# Reshaping a nanobody against a Streptomyces HEPN domain

The target is a SAV-6107-like HEPN domain-containing protein from Streptomyces, possibly just one domain of it. The site is a helical surface mixing charged, polar and hydrophobic side chains.

Target sequence: MPEASPTSTDMGRDVDLALALAQGRPTGPAADEVRKRLRSHIWLLVDPAEEYAKDLADSRARDIATATVDHARGLLRDQGGDPAAMLRLLGKAVYHLMRYASQVQRHGQQQ

Starting nanobody: QVQLVESGGGSVQAGGSLRLSCAASGNISSDYAMGWFRQAPGKEREGVAALFSSRGLTYYADSVKGRFTVSLDNAKNTVYLQMNSLKPEDTALYYCAAAKYLFYIAQGGGGEVDYWGQGTQVTVSA

Folding the sequences together gives this model.
Amino acid sequence: MPEASPTSTDMGRDVDLALALAQGRPTGPAADEVRKRLRSHIWLLVDPAEEYAKDLADSRARDIATATVDHARGLLRDQGGDPAAMLRLLGKAVYHLMRYASQVQRHGQQQ
Amino acid sequence: QVQLVESGGGSVQAGGSLRLSCAASGNISSDYAMGWFRQAPGKEREGVAALFSSRGLTYYADSVKGRFTVSLDNAKNTVYLQMNSLKPEDTALYYCAAAKYLFYIAQGGGGEVDYWGQGTQVTVSA
């Protein structure tokens, strides 16, 4: 059974499941649960991902990462749209935020 | 520790079929997704199809959905890409890939892929 907080493995499995559900069964209880968990993952990841984004030296990379984080925050407020599209958007957001958040360990260690 | 060996590429007329094979040597864990990328001249590399067999998950790019089928032969540790109704725009260098998650093949540019094949050319003429 998972701990109180999801691991990166848990989040990665949910992103995979979101992609599969979007292609096959984008509605129903299983899809509803995956959308809910993905939003929870975004909520946990946005602050460390933003920290990574604002520490990037290259301005183009920083702009892209900042826009990605801002979009992900927007998904927490946006409940509308096509169910399959929402699964894909939430999964893609978690994928990018996981990559950004994993870099914050480097920042914290250097301090 | 893992090597991926592709075969089955070649030239075919539009509307034809090809089957790509990717034999995995070494200890491929059931915890890996297996799949295919392609790169056409002047285009970015894109994930085409992937299978996470132990989790019962598949992925297809929109451009190939309904025409391509990914499958696995567990006994031979070989993943296949059956490509039907081929079009000139399918012309590309095709790479077998193994990754910890399906989305590393589906949405990633390949930066998170753990193992790559050498690539096999597919050419579809009008």
């Amino acid at each position: 059974m998972p701990e109180a907080s999801p691991t990166s493995t848990d989040m990665g499995r949910d992103v995979d499941l979101a992609l599969a559900l979007a292609q096959g069964r984008p509605t129903g209880p299983a899809a509803d649960e995956v959308r809910k968990r993905l939003r929870s993952h975004i909520w946990l990841l946005v602050d460390p991902a933003e920290e990574y984004a604002k520490d990037l030296a290259d301005s183009r990379a920083r702009d892209i990462a900042t826009a990605t984080v801002d979009h992900a925050r927007g998904l927490l407020r946006d409940q509308g749209g096509d169910p399959a599209a929402m699964l894909r958007l939430l999964g893609k957001a978690v994928y990018h935020l996981m990559r950004y958040a994993s870099q914050v360990q480097r920042h914290g260690q250097q301090q | 520790q893992v090597q991926l060996v592709e075969s089955g590429g070649g030239s075919v007329q539009a509307g034809g079929s090809l089957r790509l094979s990717c034999a995995a040597s070494g200890n491929i864990s059931s915890d890996y997704a297996m799949g295919w990328f392609r790169q056409a001249p002047g285009k970015e590399r894109e994930g085409v199809a992937a299978l996470f067999s132990s989790r019962g998950l598949t992925y297809y790019a929109d451009s190939v959905k309904g025409r391509f089928t990914v499958s696995l032969d567990n006994a031979k540790n070989t993943v296949y890409l059956q490509m039907n109704s081929l079009k000139p725009e399918d012309t590309a260098l095709y790479y077998c890939a193994a990754a910890k998650y399906l989305f590393y093949i589906a949405q990633g540019g390949g930066g998170e892929v753990d193992y790559w094949g050498q690539g096999t050319q597919v050419t579809v003429s009008a």

Numbering runs sequentially along each chain, not by an antibody scheme. Every substitution is in the nanobody, and target residues are identified as such. All structures and effects on binding are inferred from computed predictions, not measured.

## F52L and Y101S

F52 in CDR2 grazes target D16, while Y101 in CDR3 lies against target T9, G12 and D16. Do F52L and Y101S damage predicted binding?

They do; it suffers, and the model cannot place the variant reliably. Losing two rings may leave the interface underfilled, though either substitution could be responsible.

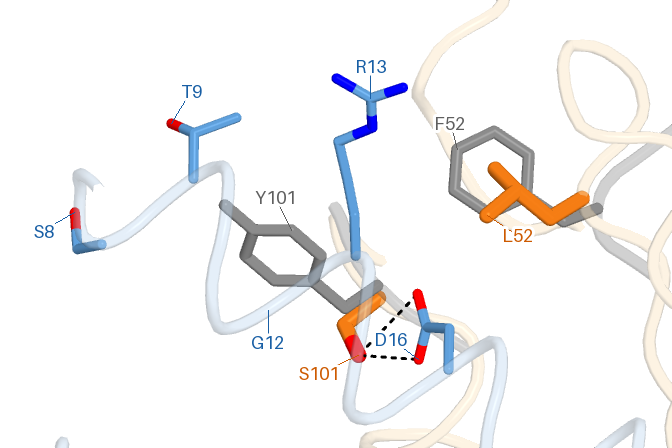
F52L and Y101S near target T9, G12 and D16, with old side chains gray, new ones orange and target residues blue. Here and below, any dashes link polar atoms that lie close in one sampled model; the discussion ignores those that don't recur across predictions.

## R55H and E112F

R55 in CDR2 forms a salt bridge with target D16 and hydrogen-bonds to the backbone of target R13, resting against that residue despite their like charges. E112 in CDR3 pairs with target R99. Would R55H with E112F be preferred over the starting design?

No, the start is predicted to bind better. The variant's position is uncertain, plausibly because both salt-bridging side chains are gone.

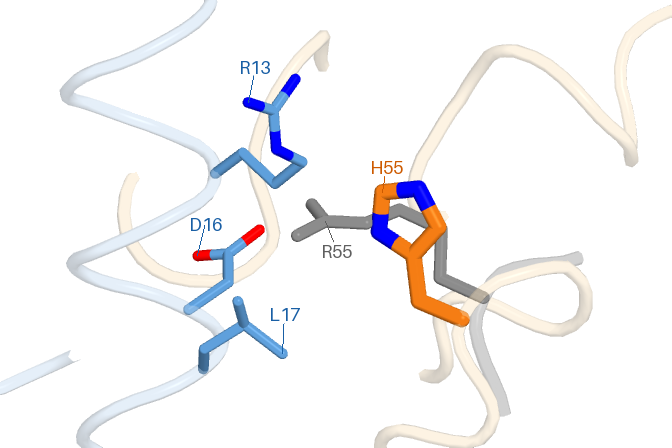
R55H beside target R13, D16 and L17.

## Y59P

Y59 in CDR2 just brushes target Q23. Which binds more tightly in the model, Y59P or the starting design?

The starting design does, and no dependable complex emerges for the variant. Proline may distort the strand that lets neighbouring Y60 hydrogen-bond through its backbone to target Q23.

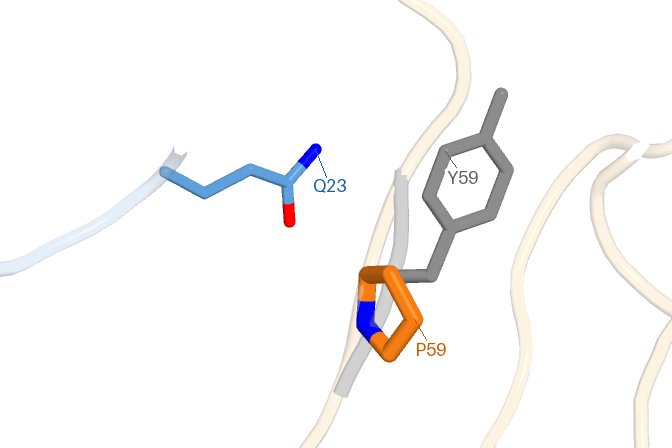
Y59P near target Q23, overlaid on the earlier design's pose.

## R55Y and G109N

R55 bridges target R13 and D16; G109 in CDR3 has no lasting target contact. Is complex formation favoured or disfavoured by R55Y with G109N?

Disfavoured, the model predicts, and the docking becomes uncertain. Tyrosine cannot supply arginine's charge, but replacing a flexible glycine could also matter.

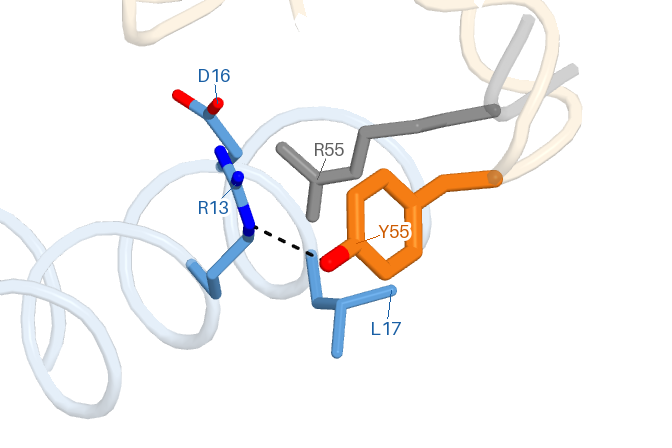
R55Y beside target R13, D16 and L17.

## Y101F and F103Y

Y101 covers target T9, G12 and D16. F103, also in CDR3, contacts target G12, V15 and Y95, and its backbone hydrogen-bonds to target D16. Does moving a hydroxyl, through Y101F and F103Y, harm predicted binding?

It doesn't; binding improves, and this becomes the best design so far. F101 rests on target G12, R13 and D16, while Y103 keeps the backbone bond and the contacts with target V15 and Y95. Y59 now leans on target Q23, and E112 touches and hydrogen-bonds to target Y95. The loop may sit better overall, but neither substitution can take sole credit.

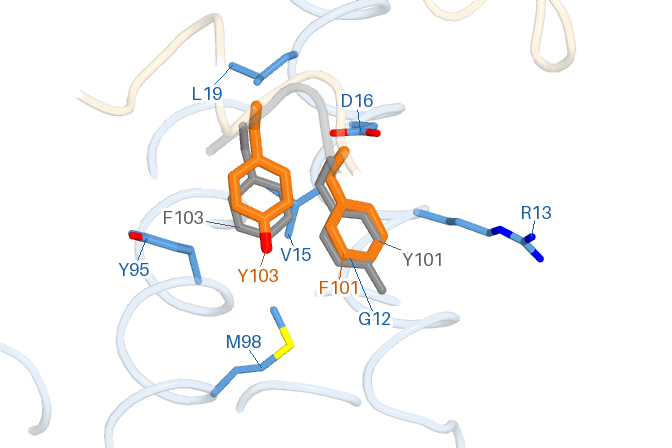
Y101F and F103Y among target G12, R13, V15, D16 and Y95.

## R55G and L102Q

R55 pairs with target D16, which L102 in CDR3 also holds through side-chain contact and a backbone hydrogen bond. Would R55G with L102Q be preferred over the best design so far?

No, it is predicted to bind far worse and finds no convincing placement. Removing a charge and making a hydrophobic neighbour polar may together loosen the hold on target D16.

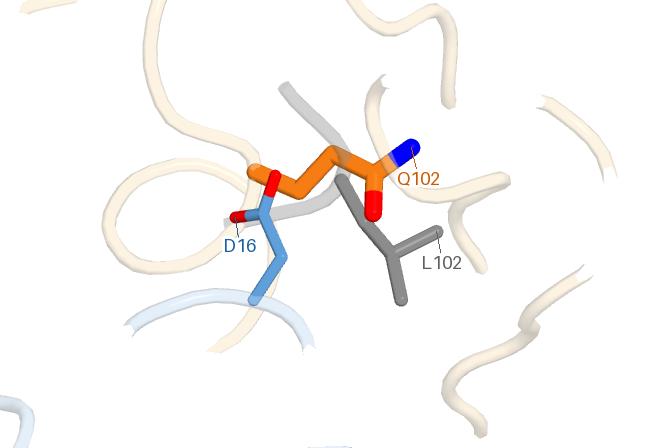
L102Q beside target D16.

## F52M

F52 has only its glancing contact with target D16. Which is expected to bind more tightly, F52M or the best design so far?

The best design so far, by a wide margin; the variant cannot be docked with confidence. So faint a contact does not explain this. The ring may support the nanobody's own loops, which would also fit the result with F52L.

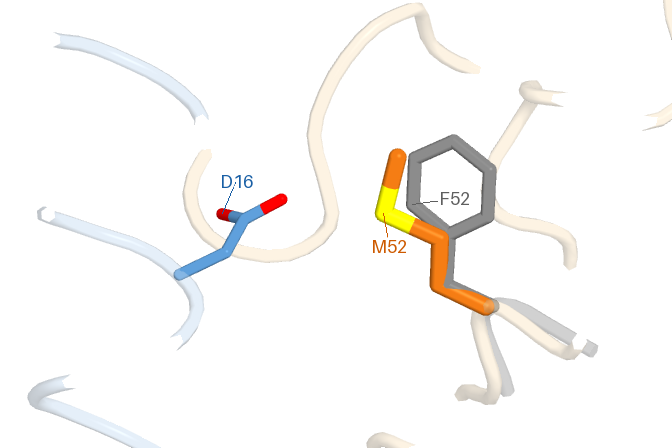
F52M near target D16, overlaid on the earlier design's pose.

## T58Y and Y103Q

T58 in CDR2 skims target A20 and Q23, while Y103 sits against target V15 and Y95 and bonds to target D16. Do T58Y and Y103Q favour or disfavour the predicted complex?

They strongly disfavour it, leaving its geometry unresolved. Glutamine may be a poor substitute for a flat ring at 103, or tyrosine may crowd position 58.

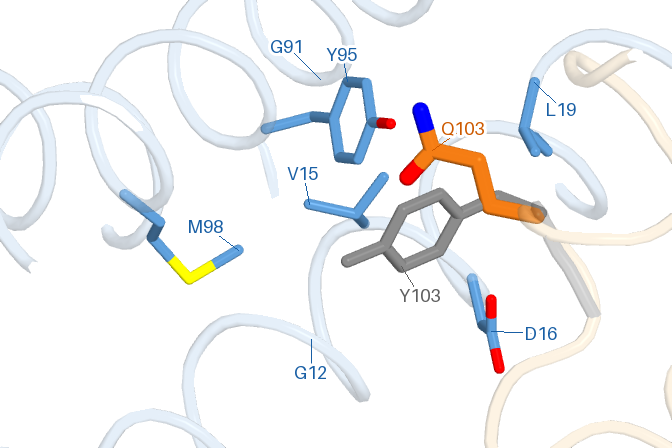
Y103Q among target V15, D16 and Y95, overlaid on the earlier design's pose.

## F101P

F101 lies across target G12, R13 and D16. Does F101P damage predicted binding?

It does, severely, and no trustworthy arrangement remains. Besides offering less surface, proline probably bends the loop just where residues 102 and 103 present their backbone to target D16.

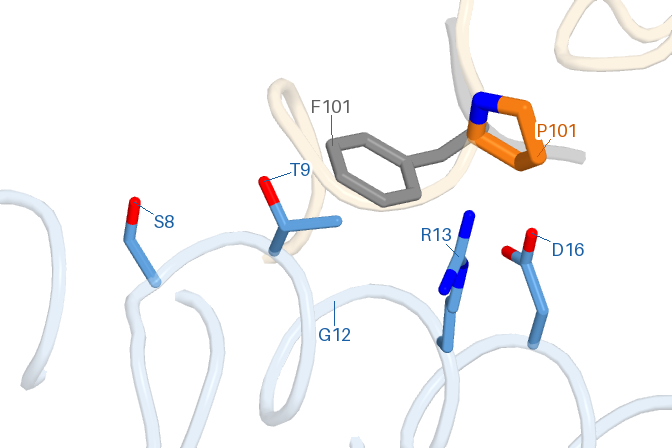
F101P near target G12, R13 and D16, overlaid on the earlier design's pose.

## L102M and G109D

L102 touches target D16 and bonds to it through the backbone; G109 makes no consistent contact. Would L102M with G109D be preferred for engaging the target?

Yes, it is predicted to bind better, and both substitutions are carried forward. M102 keeps its hold on target D16 and reaches target L19, D109 grazes target Y95 and R99, and F101 adds target T9. Methionine's reach and an acid near an arginine could each help.

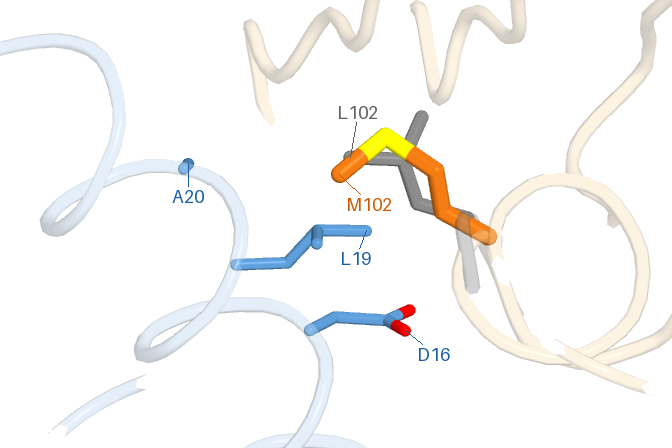
L102M beside target D16, L19 and A20.

## Y103N and E112N

Y103 contacts target V15, D16 and Y95, and E112 forms its salt bridge with target R99. Which binds more tightly in the model, Y103N with E112N or the best design so far?

The best design so far, by a long way; the variant has no reliable position. Giving up a ring and a charge together probably weakens the grip on the helix carrying target Y95 and R99.

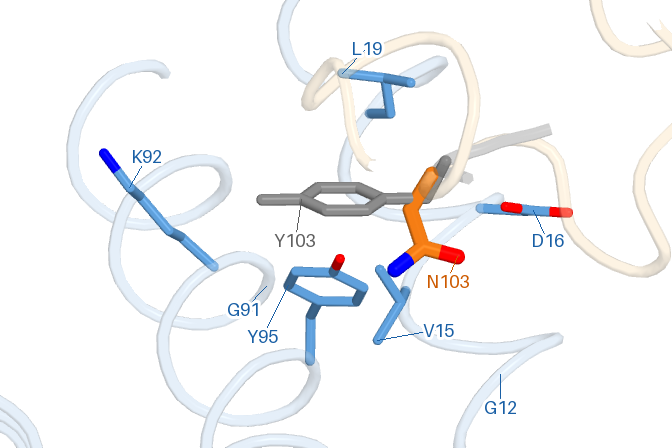
Y103N among target V15, D16 and Y95, overlaid on the earlier design's pose.

## R55K and F101Q

R55 engages target R13 and D16, and F101 spans target T9, G12, R13 and D16. Is complex formation favoured or disfavoured by R55K with F101Q?

Neither; the prediction is about the same, so the variant is not adopted. K55 loses the salt bridge and only brushes target R13. Q101 touches target G12 and hydrogen-bonds to its backbone, which may compensate. A ring at 101 is evidently not essential.

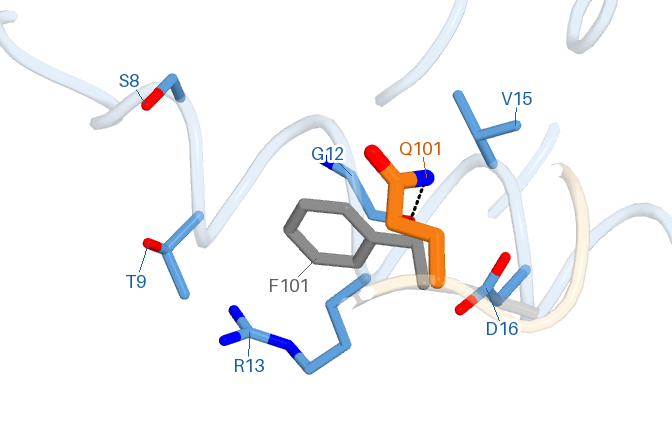
F101Q beside target G12, R13 and D16.

## Y103H

Y103 rests on target V15 and Y95, with a backbone hydrogen bond to target D16. Does Y103H hurt predicted binding?

It doesn't; binding improves, giving a new best design so far. H103 keeps those interactions, touches target G12 and adds a hydrogen bond to target D16, although Y59 and M102 lose contact with target L19. Histidine probably suits this spot because it combines a compact flat ring with a donor for the nearby acid.

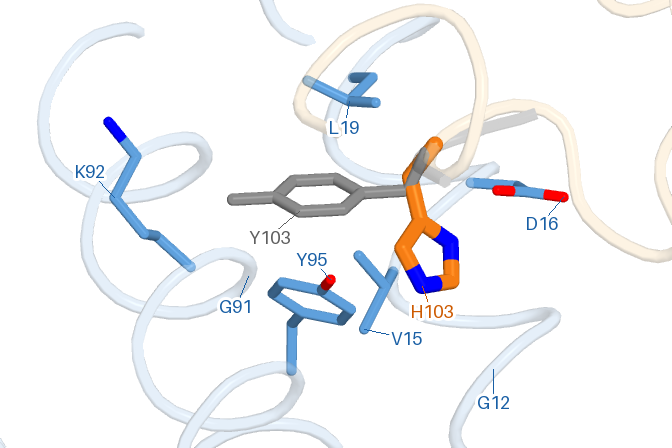
Y103H among target G12, V15, D16 and Y95.

## F101Y and H103F

F101 covers target T9, G12, R13 and D16; H103 contacts target G12, V15 and Y95 and bonds to target D16. Would restoring the original rings, with F101Y and H103F, be preferred?

No, the best design so far is predicted to bind better. Y101 touches only target G12. F103 gains target L19 but keeps only the backbone bond to target D16. Both the narrower contact and the missing bond may contribute.

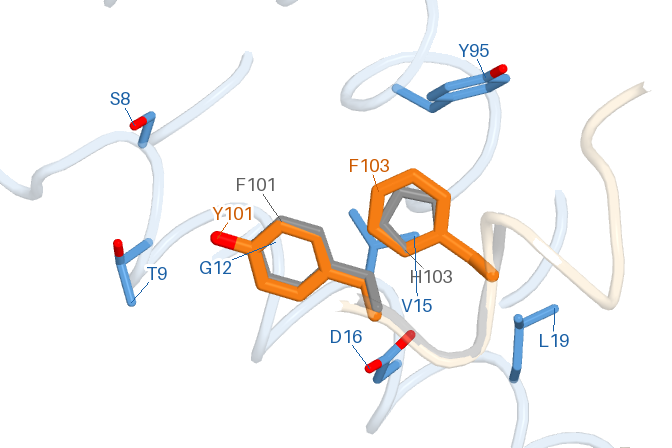
F101Y and H103F among target G12, V15, D16, L19 and Y95.

## F101Y and E112G

F101 runs from target T9 to D16, while E112 pairs with target R99 and touches and hydrogen-bonds to target Y95. Which is expected to bind more tightly, F101Y with E112G or the best design so far?

The best design so far. Y101 retains only target G12 and D16, and G112 makes no lasting contact. Losing the glutamate's interactions is a plausible cause, though not an isolated one.

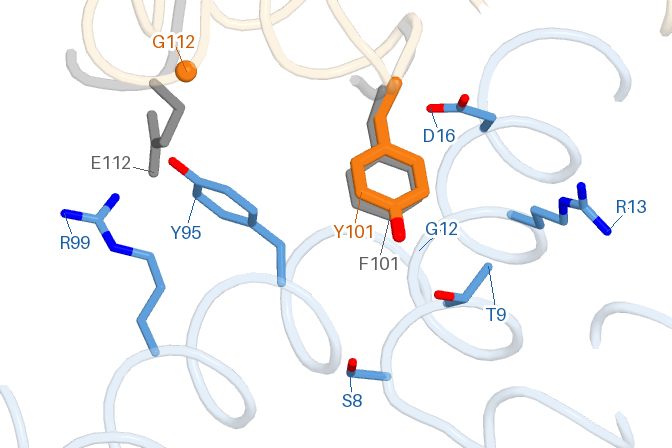
F101Y and E112G with target G12, D16, Y95 and R99.

## R55K and F101W

R55 and F101 both contact target R13 and D16, with F101 extending to target T9 and G12. Do R55K and F101W favour or disfavour the predicted complex?

They disfavour it. W101 touches the same residues as phenylalanine, but K55 disengages. Nearby, L57 loses target L17, and Y59 trades target Q23 for L19. Tryptophan perhaps fails to offset the lost arginine as glutamine may have done.

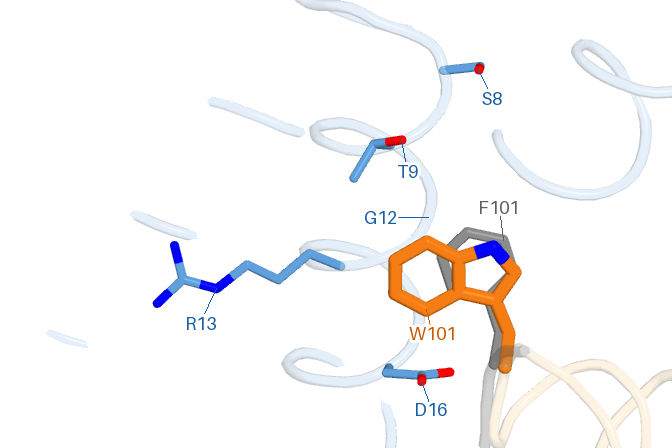
F101W against target T9, G12, R13 and D16.

## M102Y

M102 sits against target D16 and hydrogen-bonds to it through the backbone. Does M102Y damage predicted binding?

It does, greatly, and the model settles on no clear complex. A bulky, rigid ring probably cannot fit where leucine and methionine do.

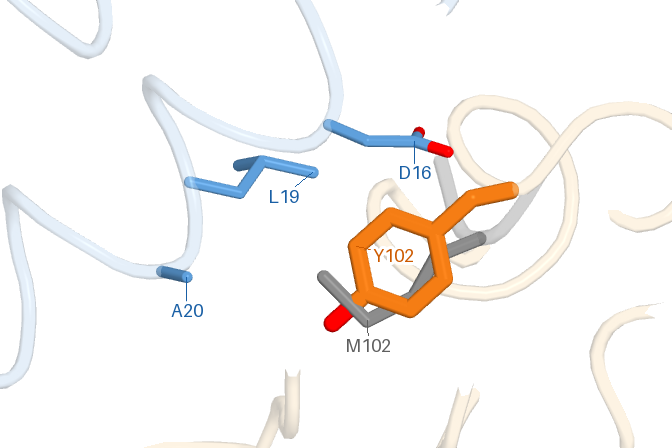
M102Y near target D16, L19 and A20, overlaid on the earlier design's pose.

## F101Y and Q107V

F101 contacts target T9, G12, R13 and D16, and Q107 in CDR3 leans on target L19. Would F101Y with Q107V be preferred for engaging the target?

No; neither design is predicted to bind better, so the variant is set aside. Y101 narrows its contact to target G12 and D16, while V107 meets target L19, K92 and Y95. A hydrophobic gain at 107 may balance a loss at 101.

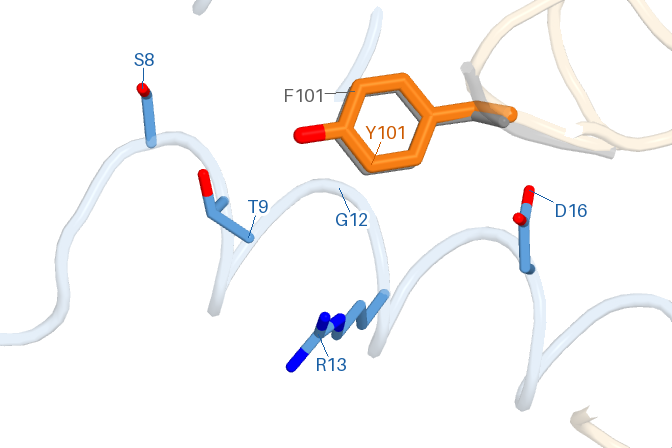
F101Y near target T9, G12, R13 and D16.

## The resulting design

The best design overall carries Y101F, L102M, F103H and G109D. Its interface is modelled with confidence, and it is predicted to bind far better than the start.

Final nanobody: QVQLVESGGGSVQAGGSLRLSCAASGNISSDYAMGWFRQAPGKEREGVAALFSSRGLTYYADSVKGRFTVSLDNAKNTVYLQMNSLKPEDTALYYCAAAKFMHYIAQGDGGEVDYWGQGTQVTVSA

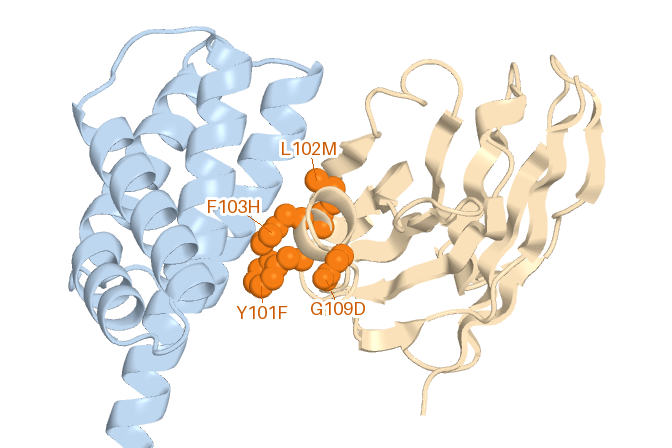
The final complex, with the target pale blue, the nanobody pale orange and side chains that differ from the start as orange spheres.

## What this target wants

The predictions favour a binder organized around target D16, with a salt bridge from R55, backbone hydrogen bonds from 102 and 103, and a further bond from H103. Histidine is the preferred ring at 103, against target V15 and Y95. Position 102 suits a non-aromatic hydrophobic side chain, methionine or leucine. At 101, phenylalanine covers the helix around target G12, though glutamine and tyrosine are tolerated in some combinations.

Around this core, the predictions favour acidic E112 facing target Y95 and R99, and they accommodate aspartate at 109. L57 rests on target D16, L17 and A20; Y59, Y60 and K65 meet target Q23; and Y104 and Q107 contact target Y95 and L19, respectively.

They argue against proline at 59 or 101, tyrosine at 102, and replacing F52 despite its faint contact. Removing the charge at 55 or 112, or the ring at 103, also looks unfavourable, although those changes always come paired with another substitution.